# Refining a minibinder against a DUF4351 protein

The surface this binder covers is mostly helical, with leucine, isoleucine and methionine side chains lying among charged ones. It belongs to a DUF4351 domain-containing protein from Thiohalocapsa marina, and the sequence used may be a single domain of it. The binder is a 65-residue minibinder. All structures and binding changes described here are computed predictions, not laboratory observations.

Target: MICLPAGLEVDFRQQLYAYEEQQRMPYVTTVEQAGVEKGLQQGLQQGLQQGLQQGLQQGLQRGEATILQRLLSMKFGAEAAEQYRTRIEAAEPEQLERWSERILNAETPEMIFH

Starting binder: SSRRSRSRRRRFERFLLLLRLLIFAVENGMSEEEAIRVAREYFDDEDDIEEFVRFFRNIRRRRKS

A model of the two together, with the target as the first chain:
């Protein structure tokens, strides 16, 4: 059992950077027409990078719980999110993973936490 | 067992990226068209994109009420 995890998160960021540099070179002549779209795309990339960095640096376990808490609030409302908040904060990493996988298809909060 | 473990980890990390992207799209008030464009920048699998869009629509619908 000899498996070294590749730096998947590092590779993803490096690929994102390289893609952006490549787009700049060929796109110079159409910058005016794509000005609004390019500005929005750049803002989204910066926000995503900052969010990923903060989540990783503050702690992966709390990041997963925060993700689940936010999704629960967004999908089912603040009252539902508050109802399960303590359970989410106390959960083990494996439970958080199971619940996170369920929330995408859940029609009710009970479908997530049973 | 090691190749299965690496494959499962890559799938889970991609799933976490999908969830973070979803939160980001909702928090920034993206339109559905904008959210689809963002999802296509990071995911090639049409099943992942369809799940992302379905969840995005569901959240926005609930927040409008």

At the outset, the binder's first helix supplies most of the contacts, including those with target E64, I67, L71, M74 and L104. Each mutant is made from the best design so far, called the reference, and compared with it. Residues belong to the binder unless labelled as the target's.

## 1. Mutant E13W

E13W is predicted to underperform the reference. E13, in the first helix, has no stable contact with the target, and the mutant cannot be placed on the target reliably. Contacts therefore do not explain the cost of exchanging this acid for a bulky aromatic ring.

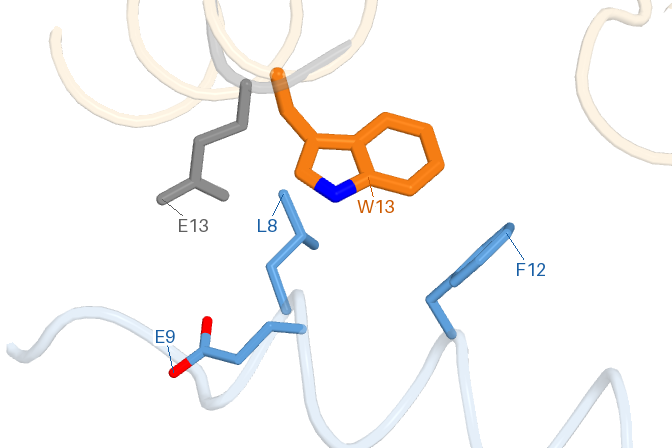
E13W overlaid on the earlier pose near target L8, E9 and F12, with the old side chain gray, the new one orange and target residues blue. In every panel, a dashed line is a polar contact in that particular model; the discussion ignores those that don't recur across predictions.

## 2. Mutant F12L, I23L, R37N

Predicted affinity is compromised for F12L, I23L and R37N together. In the reference, F12 rests against target E64 and E97, I23 sits among target I67, R70, L71 and M74, and R37 in the second helix has no lasting contact. The mutant's pose is uncertain, and this comparison cannot apportion the loss.

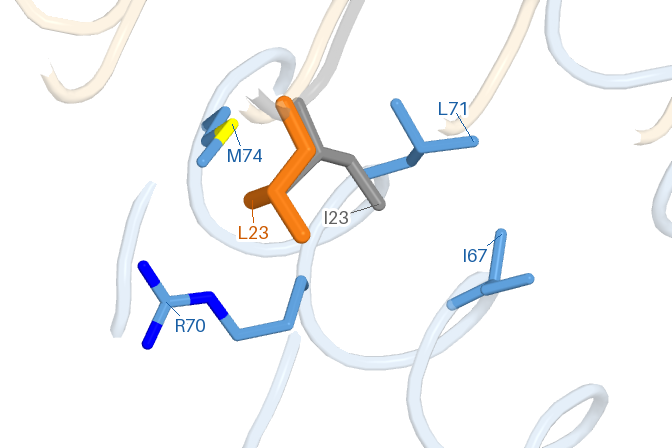
I23L overlaid on the earlier pose beside target I67, R70, L71 and M74.

## 3. Mutant F12L

Placed alone in the reference, F12L shifts predicted binding unfavorably. No dependable pose emerges. Leucine may give up some of the ring's contact area while offering nothing to the charges of target E64 and E97.

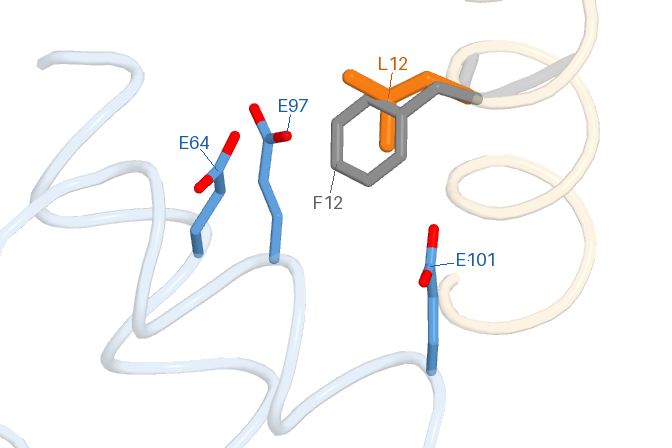
F12L overlaid on the earlier pose beside target E64, E97 and E101.

## 4. Mutant F15T

The F15T mutant is predicted to be about as good a binder as the reference, which is retained. F15 lies against target S100, E101 and L104. The threonine's contacts are unresolved, but tolerance of a small polar residue suggests that the ring is dispensable.

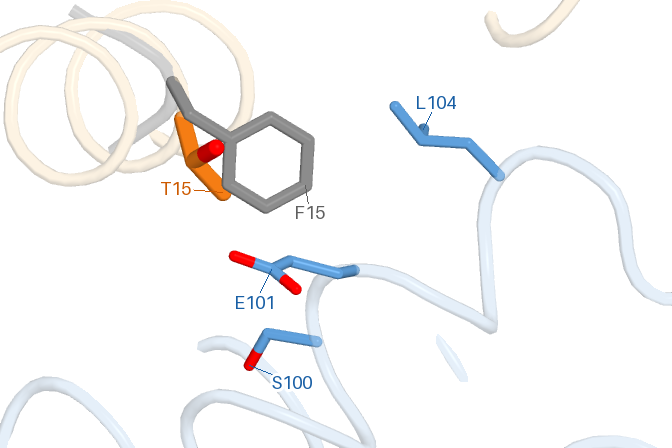
F15T overlaid on the earlier pose beside target S100, E101 and L104.

## 5. Mutant R20N, E27W, I59V

The computed outcome for R20N, E27W and I59V is a loss. In the reference, R20 touches target I67, E27 forms a salt bridge with target R70, and both E27 and the third helix's I59 contact target M74. Tryptophan cannot keep that salt bridge, but with an uncertain pose and simultaneous mutations, this is only one possible cause.

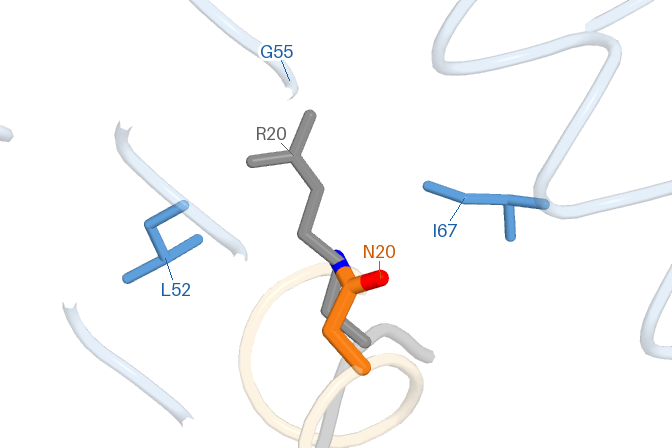
R20N overlaid on the earlier pose near target L52, G55 and I67.

## 6. Mutant I23K

I23K falls short of the reference in the prediction. Its pose is unreliable, but the original contacts suggest a reason: lysine would bring a positive charge among the nonpolar target I67, L71 and M74, next to the already positive target R70.

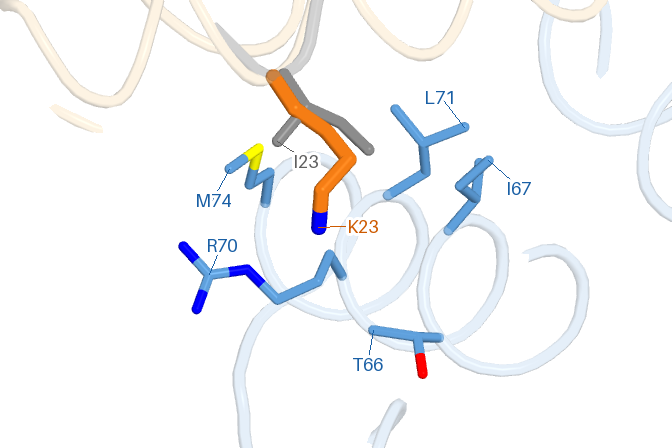
I23K overlaid on the earlier pose beside target T66, I67, R70, L71 and M74.

## 7. Mutant E34M

Predicted affinity for E34M is essentially unaltered, so the reference stays. E34, in the second helix, has no persistent target contact. The mutant yields no trustworthy pose to show whether methionine finds one.

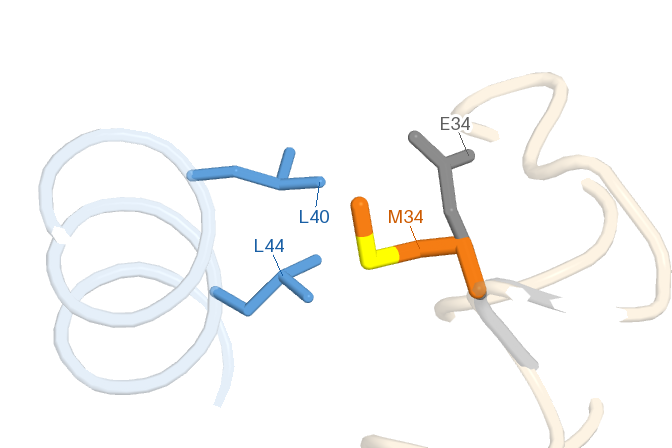
E34M overlaid on the earlier pose near target L40 and L44.

## 8. Mutant R6Y, V26T, E34R

Introducing R6Y, V26T and E34R moves predicted binding in the wrong direction. Of these positions, only V26 has a consistent partner, target M74. A hydroxyl may suit that nonpolar neighbor poorly, but the pose is uncertain and the other mutations could be responsible.

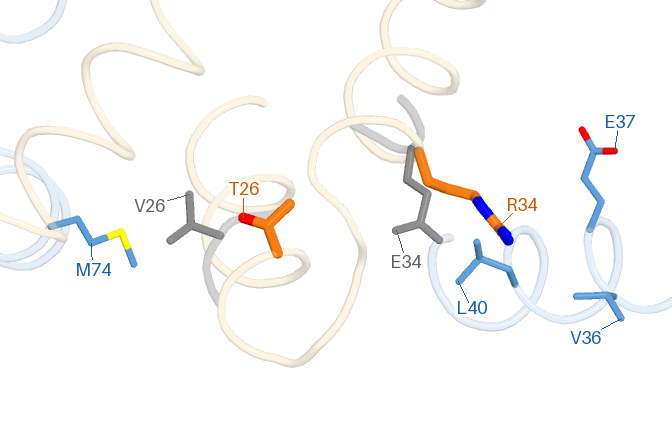
E34R and V26T overlaid on the earlier pose with target V36, E37, L40 and M74.

## 9. Mutant R6L

The R6L mutant is expected to bind about as well as the reference and is not adopted. R6 lies early in the first helix without a stable target contact. Its charge appears unnecessary, although the mutant's placement remains unresolved.

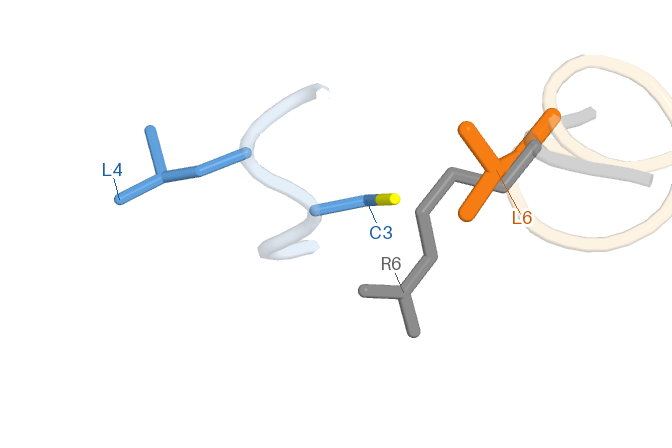
R6L overlaid on the earlier pose near target C3 and L4.

## 10. Mutant F24L

For F24L, the modelled outcome is a loss. F24, in the first helix, has no regular partner on the target in this reference, and the mutant has no reliable pose. The contacts leave the result unexplained.

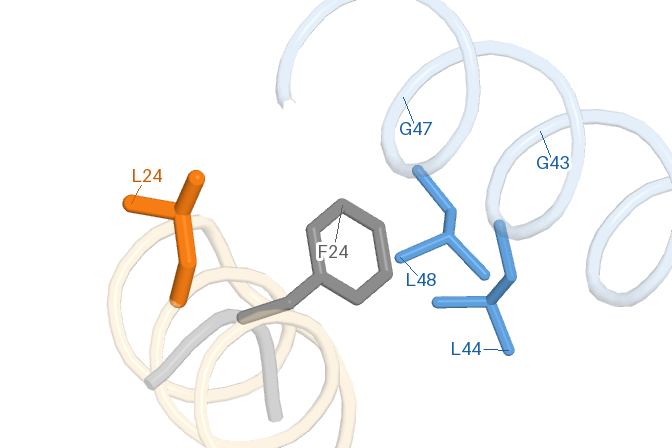
F24L overlaid on the earlier pose near target G43, L44, G47 and L48.

## 11. Mutant R6W

R6W is predicted to underperform the reference. Since leucine is tolerated here, tryptophan's bulk is a likelier cause than the missing charge. With no original contact and no dependable new pose, that remains a guess.

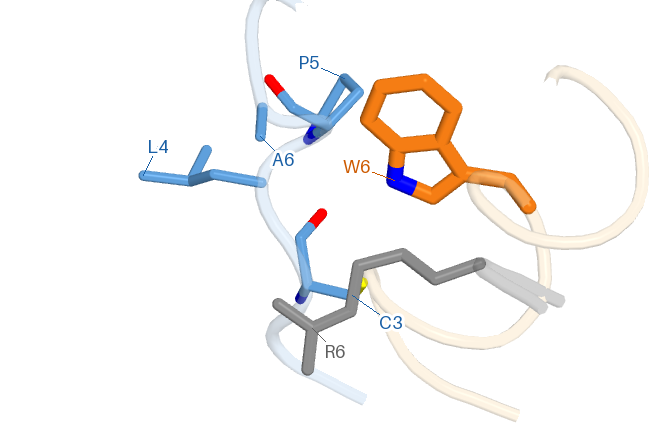
R6W overlaid on the earlier pose near target C3, L4, P5 and A6.

## 12. Mutant F12R

Predicted affinity for F12R is greatly improved, and this mutant becomes the reference. Where phenylalanine merely leaned on target E64 and E97, arginine forms salt bridges with both and still lies against target E97. The pose shifts, and Y42 loses its contacts with target F12 and L16.

Charge pairing is the likely explanation, and it fits the result for leucine, which cannot pair with either acid. A hydrophobic residue facing acidic side chains is worth questioning even when it touches them.

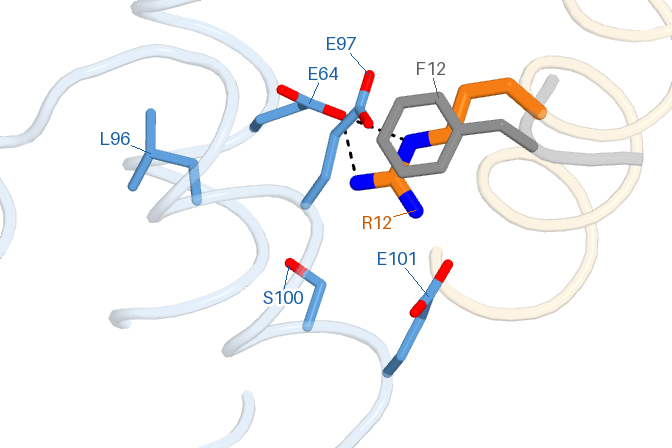
F12R beside target E64, L96, E97, S100 and E101.

## 13. Mutant R20I

In the new reference, R20I shifts predicted binding unfavorably. Isoleucine keeps the contact with target I67 and adds one with target L52 as the pose moves. The extra nonpolar contact apparently fails to make up for arginine's reach or polar tip.

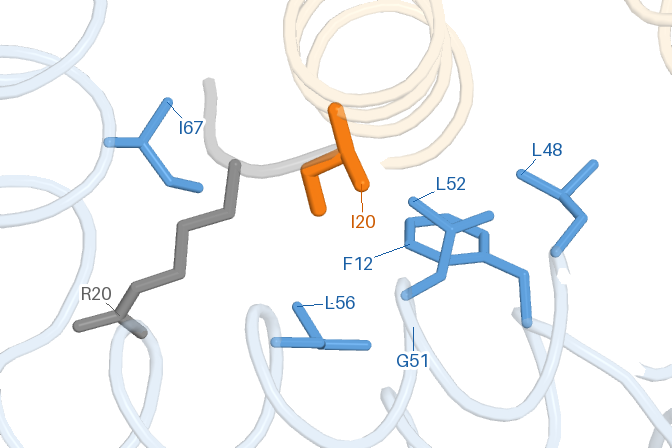
R20I with target F12, L48, G51, L52, L56 and I67.

## 14. Mutant L21M, F24D, N58Q

The mutant carrying L21M, F24D and N58Q is predicted to be a far worse binder than the reference. L21 only grazes target L48, whereas M21 rests against target L48 and L52. In the third helix, Q58 turns a marginal contact with target K75 into a hydrogen bond. D24, however, loses the contact that F24 makes with target L44 in this reference.

The pose also changes. L16 reaches target I67 and E51 reaches target L104, but R20 approaches the like-charged target R70, and R62 loses its hydrogen bond to the backbone of target E107. Putting an acid in place of a ring beside leucine is a plausible cause, consistent with F24L, though it is not isolated here.

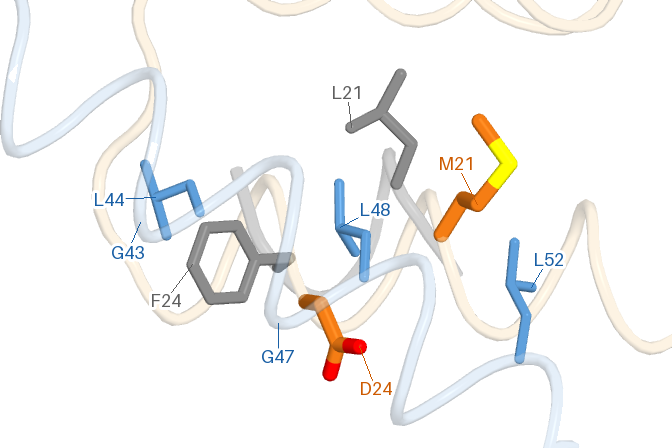
F24D and L21M with target G43, L44, G47, L48 and L52.

## 15. Mutant R20K

The computed outcome for R20K is a loss. Lysine preserves both the charge and the contact with target I67, but the pose shifts and R54 loses a hydrogen bond to target N105. Taken with R20I, this suggests that arginine's broad guanidinium group matters beyond charge or nonpolar contact alone.

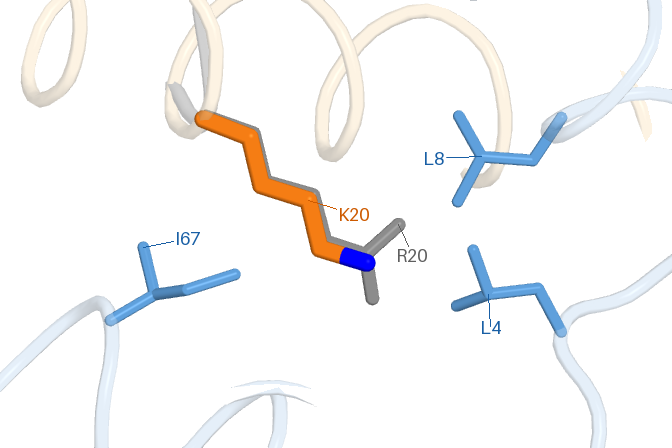
R20K with target L4, L8 and I67, the old binder overlaid on the new pose.

## 16. Mutant F55H

F55H is predicted to outperform the reference and takes its place. F55, in the third helix, touches target L104 and N105, while histidine keeps only the former. In the shifted pose, L22 also meets target L104. A smaller, more polar ring may let the binder settle better around this leucine.

The hydrogen bond from R54 to target N105 disappears here too, so its loss is a poor explanation for the R20K result.

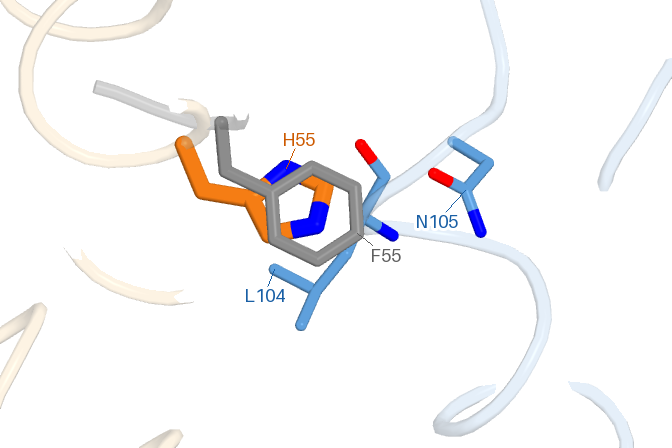
F55H beside target L104 and N105.

## 17. Mutant L22M

Predicted affinity for L22M is largely unchanged, and the reference is kept. Both side chains reach target L104 from the first helix. As the pose moves, R20 gains a salt bridge with target E20 and F24 meets target Q15 and L16, while F15 leaves target L104. These exchanges seem to offer no net benefit.

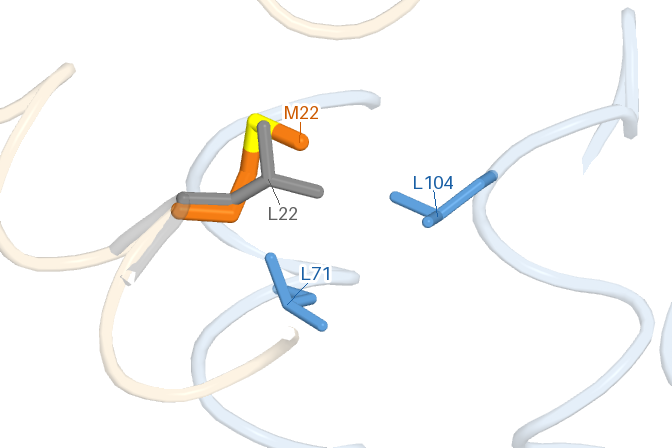
L22M beside target L71 and L104, the old binder overlaid on the new pose.

## 18. Mutant S2A, F15R, I23V

Together, S2A, F15R and I23V shift predicted binding very favorably, giving a new reference. Position 2 has no stable contact before or after. R15 retains target S100 but gives up the ring's contacts with target E101 and L104. V23 keeps all of isoleucine's partners: target I67, R70, L71 and M74.

In the altered pose, L18 reaches target L104, and L19 adds target S100 and I103. Removing the ring and trimming position 23 may let the first helix seat more closely, but no single mutation can be credited.

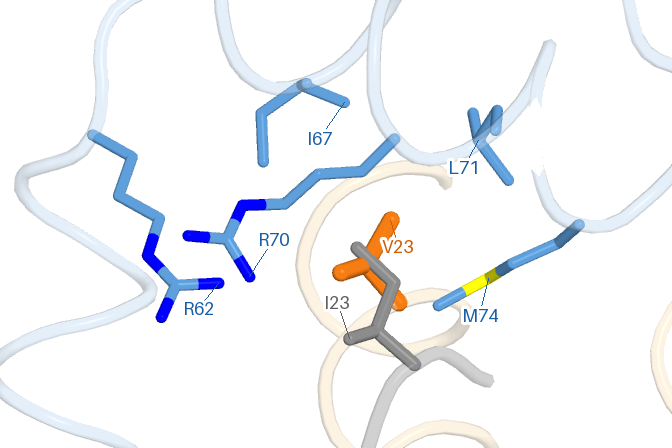
I23V beside target R62, I67, R70, L71 and M74.

## The resulting design

The best design overall carries S2A, F12R, F15R, I23V and F55H. It is predicted to bind far better than the starting design, and its interface is modelled with confidence.

Final binder: SARRSRSRRRRRERRLLLLRLLVFAVENGMSEEEAIRVAREYFDDEDDIEEFVRHFRNIRRRRKS

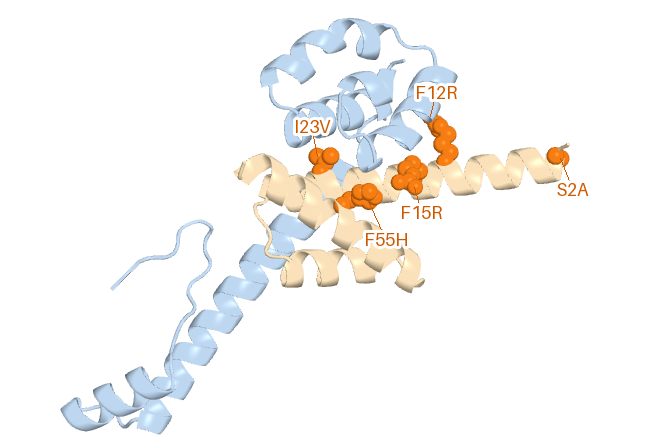
The whole final complex, with the target pale blue, the binder pale orange and side chains that differ from the start as orange spheres.

## What this target wants from a binder

The predictions favor a first helix that matches both the charges and the nonpolar patches of the target. The clearest preference is arginine at position 12, between target E64 and E97. E27 provides the opposite charge for target R62 and R70. Arginine is also preferred at position 20, where the final model has it hydrogen-bonding to the backbone of target L60 and R62, which may explain why the substitutes fare worse.

Aliphatic side chains fill the middle of the modelled interface. L19, V23 and V26 cover the patch around target I67, L71 and M74, while L18, L19 and L22 surround target L104. Histidine is favored over phenylalanine at position 55 and ends up hydrogen-bonding to that leucine's backbone. F24, against target L52, G55 and L56, is best kept aromatic on this evidence, whereas position 15 appears not to need a ring.

The predictions argue against the nonpolar residues tried at position 12, lysine at 23, isoleucine or lysine at 20, and tryptophan at 6 or 13. They also caution against judging a mutation by added contacts, since several mutants gain them without any predicted gain in binding.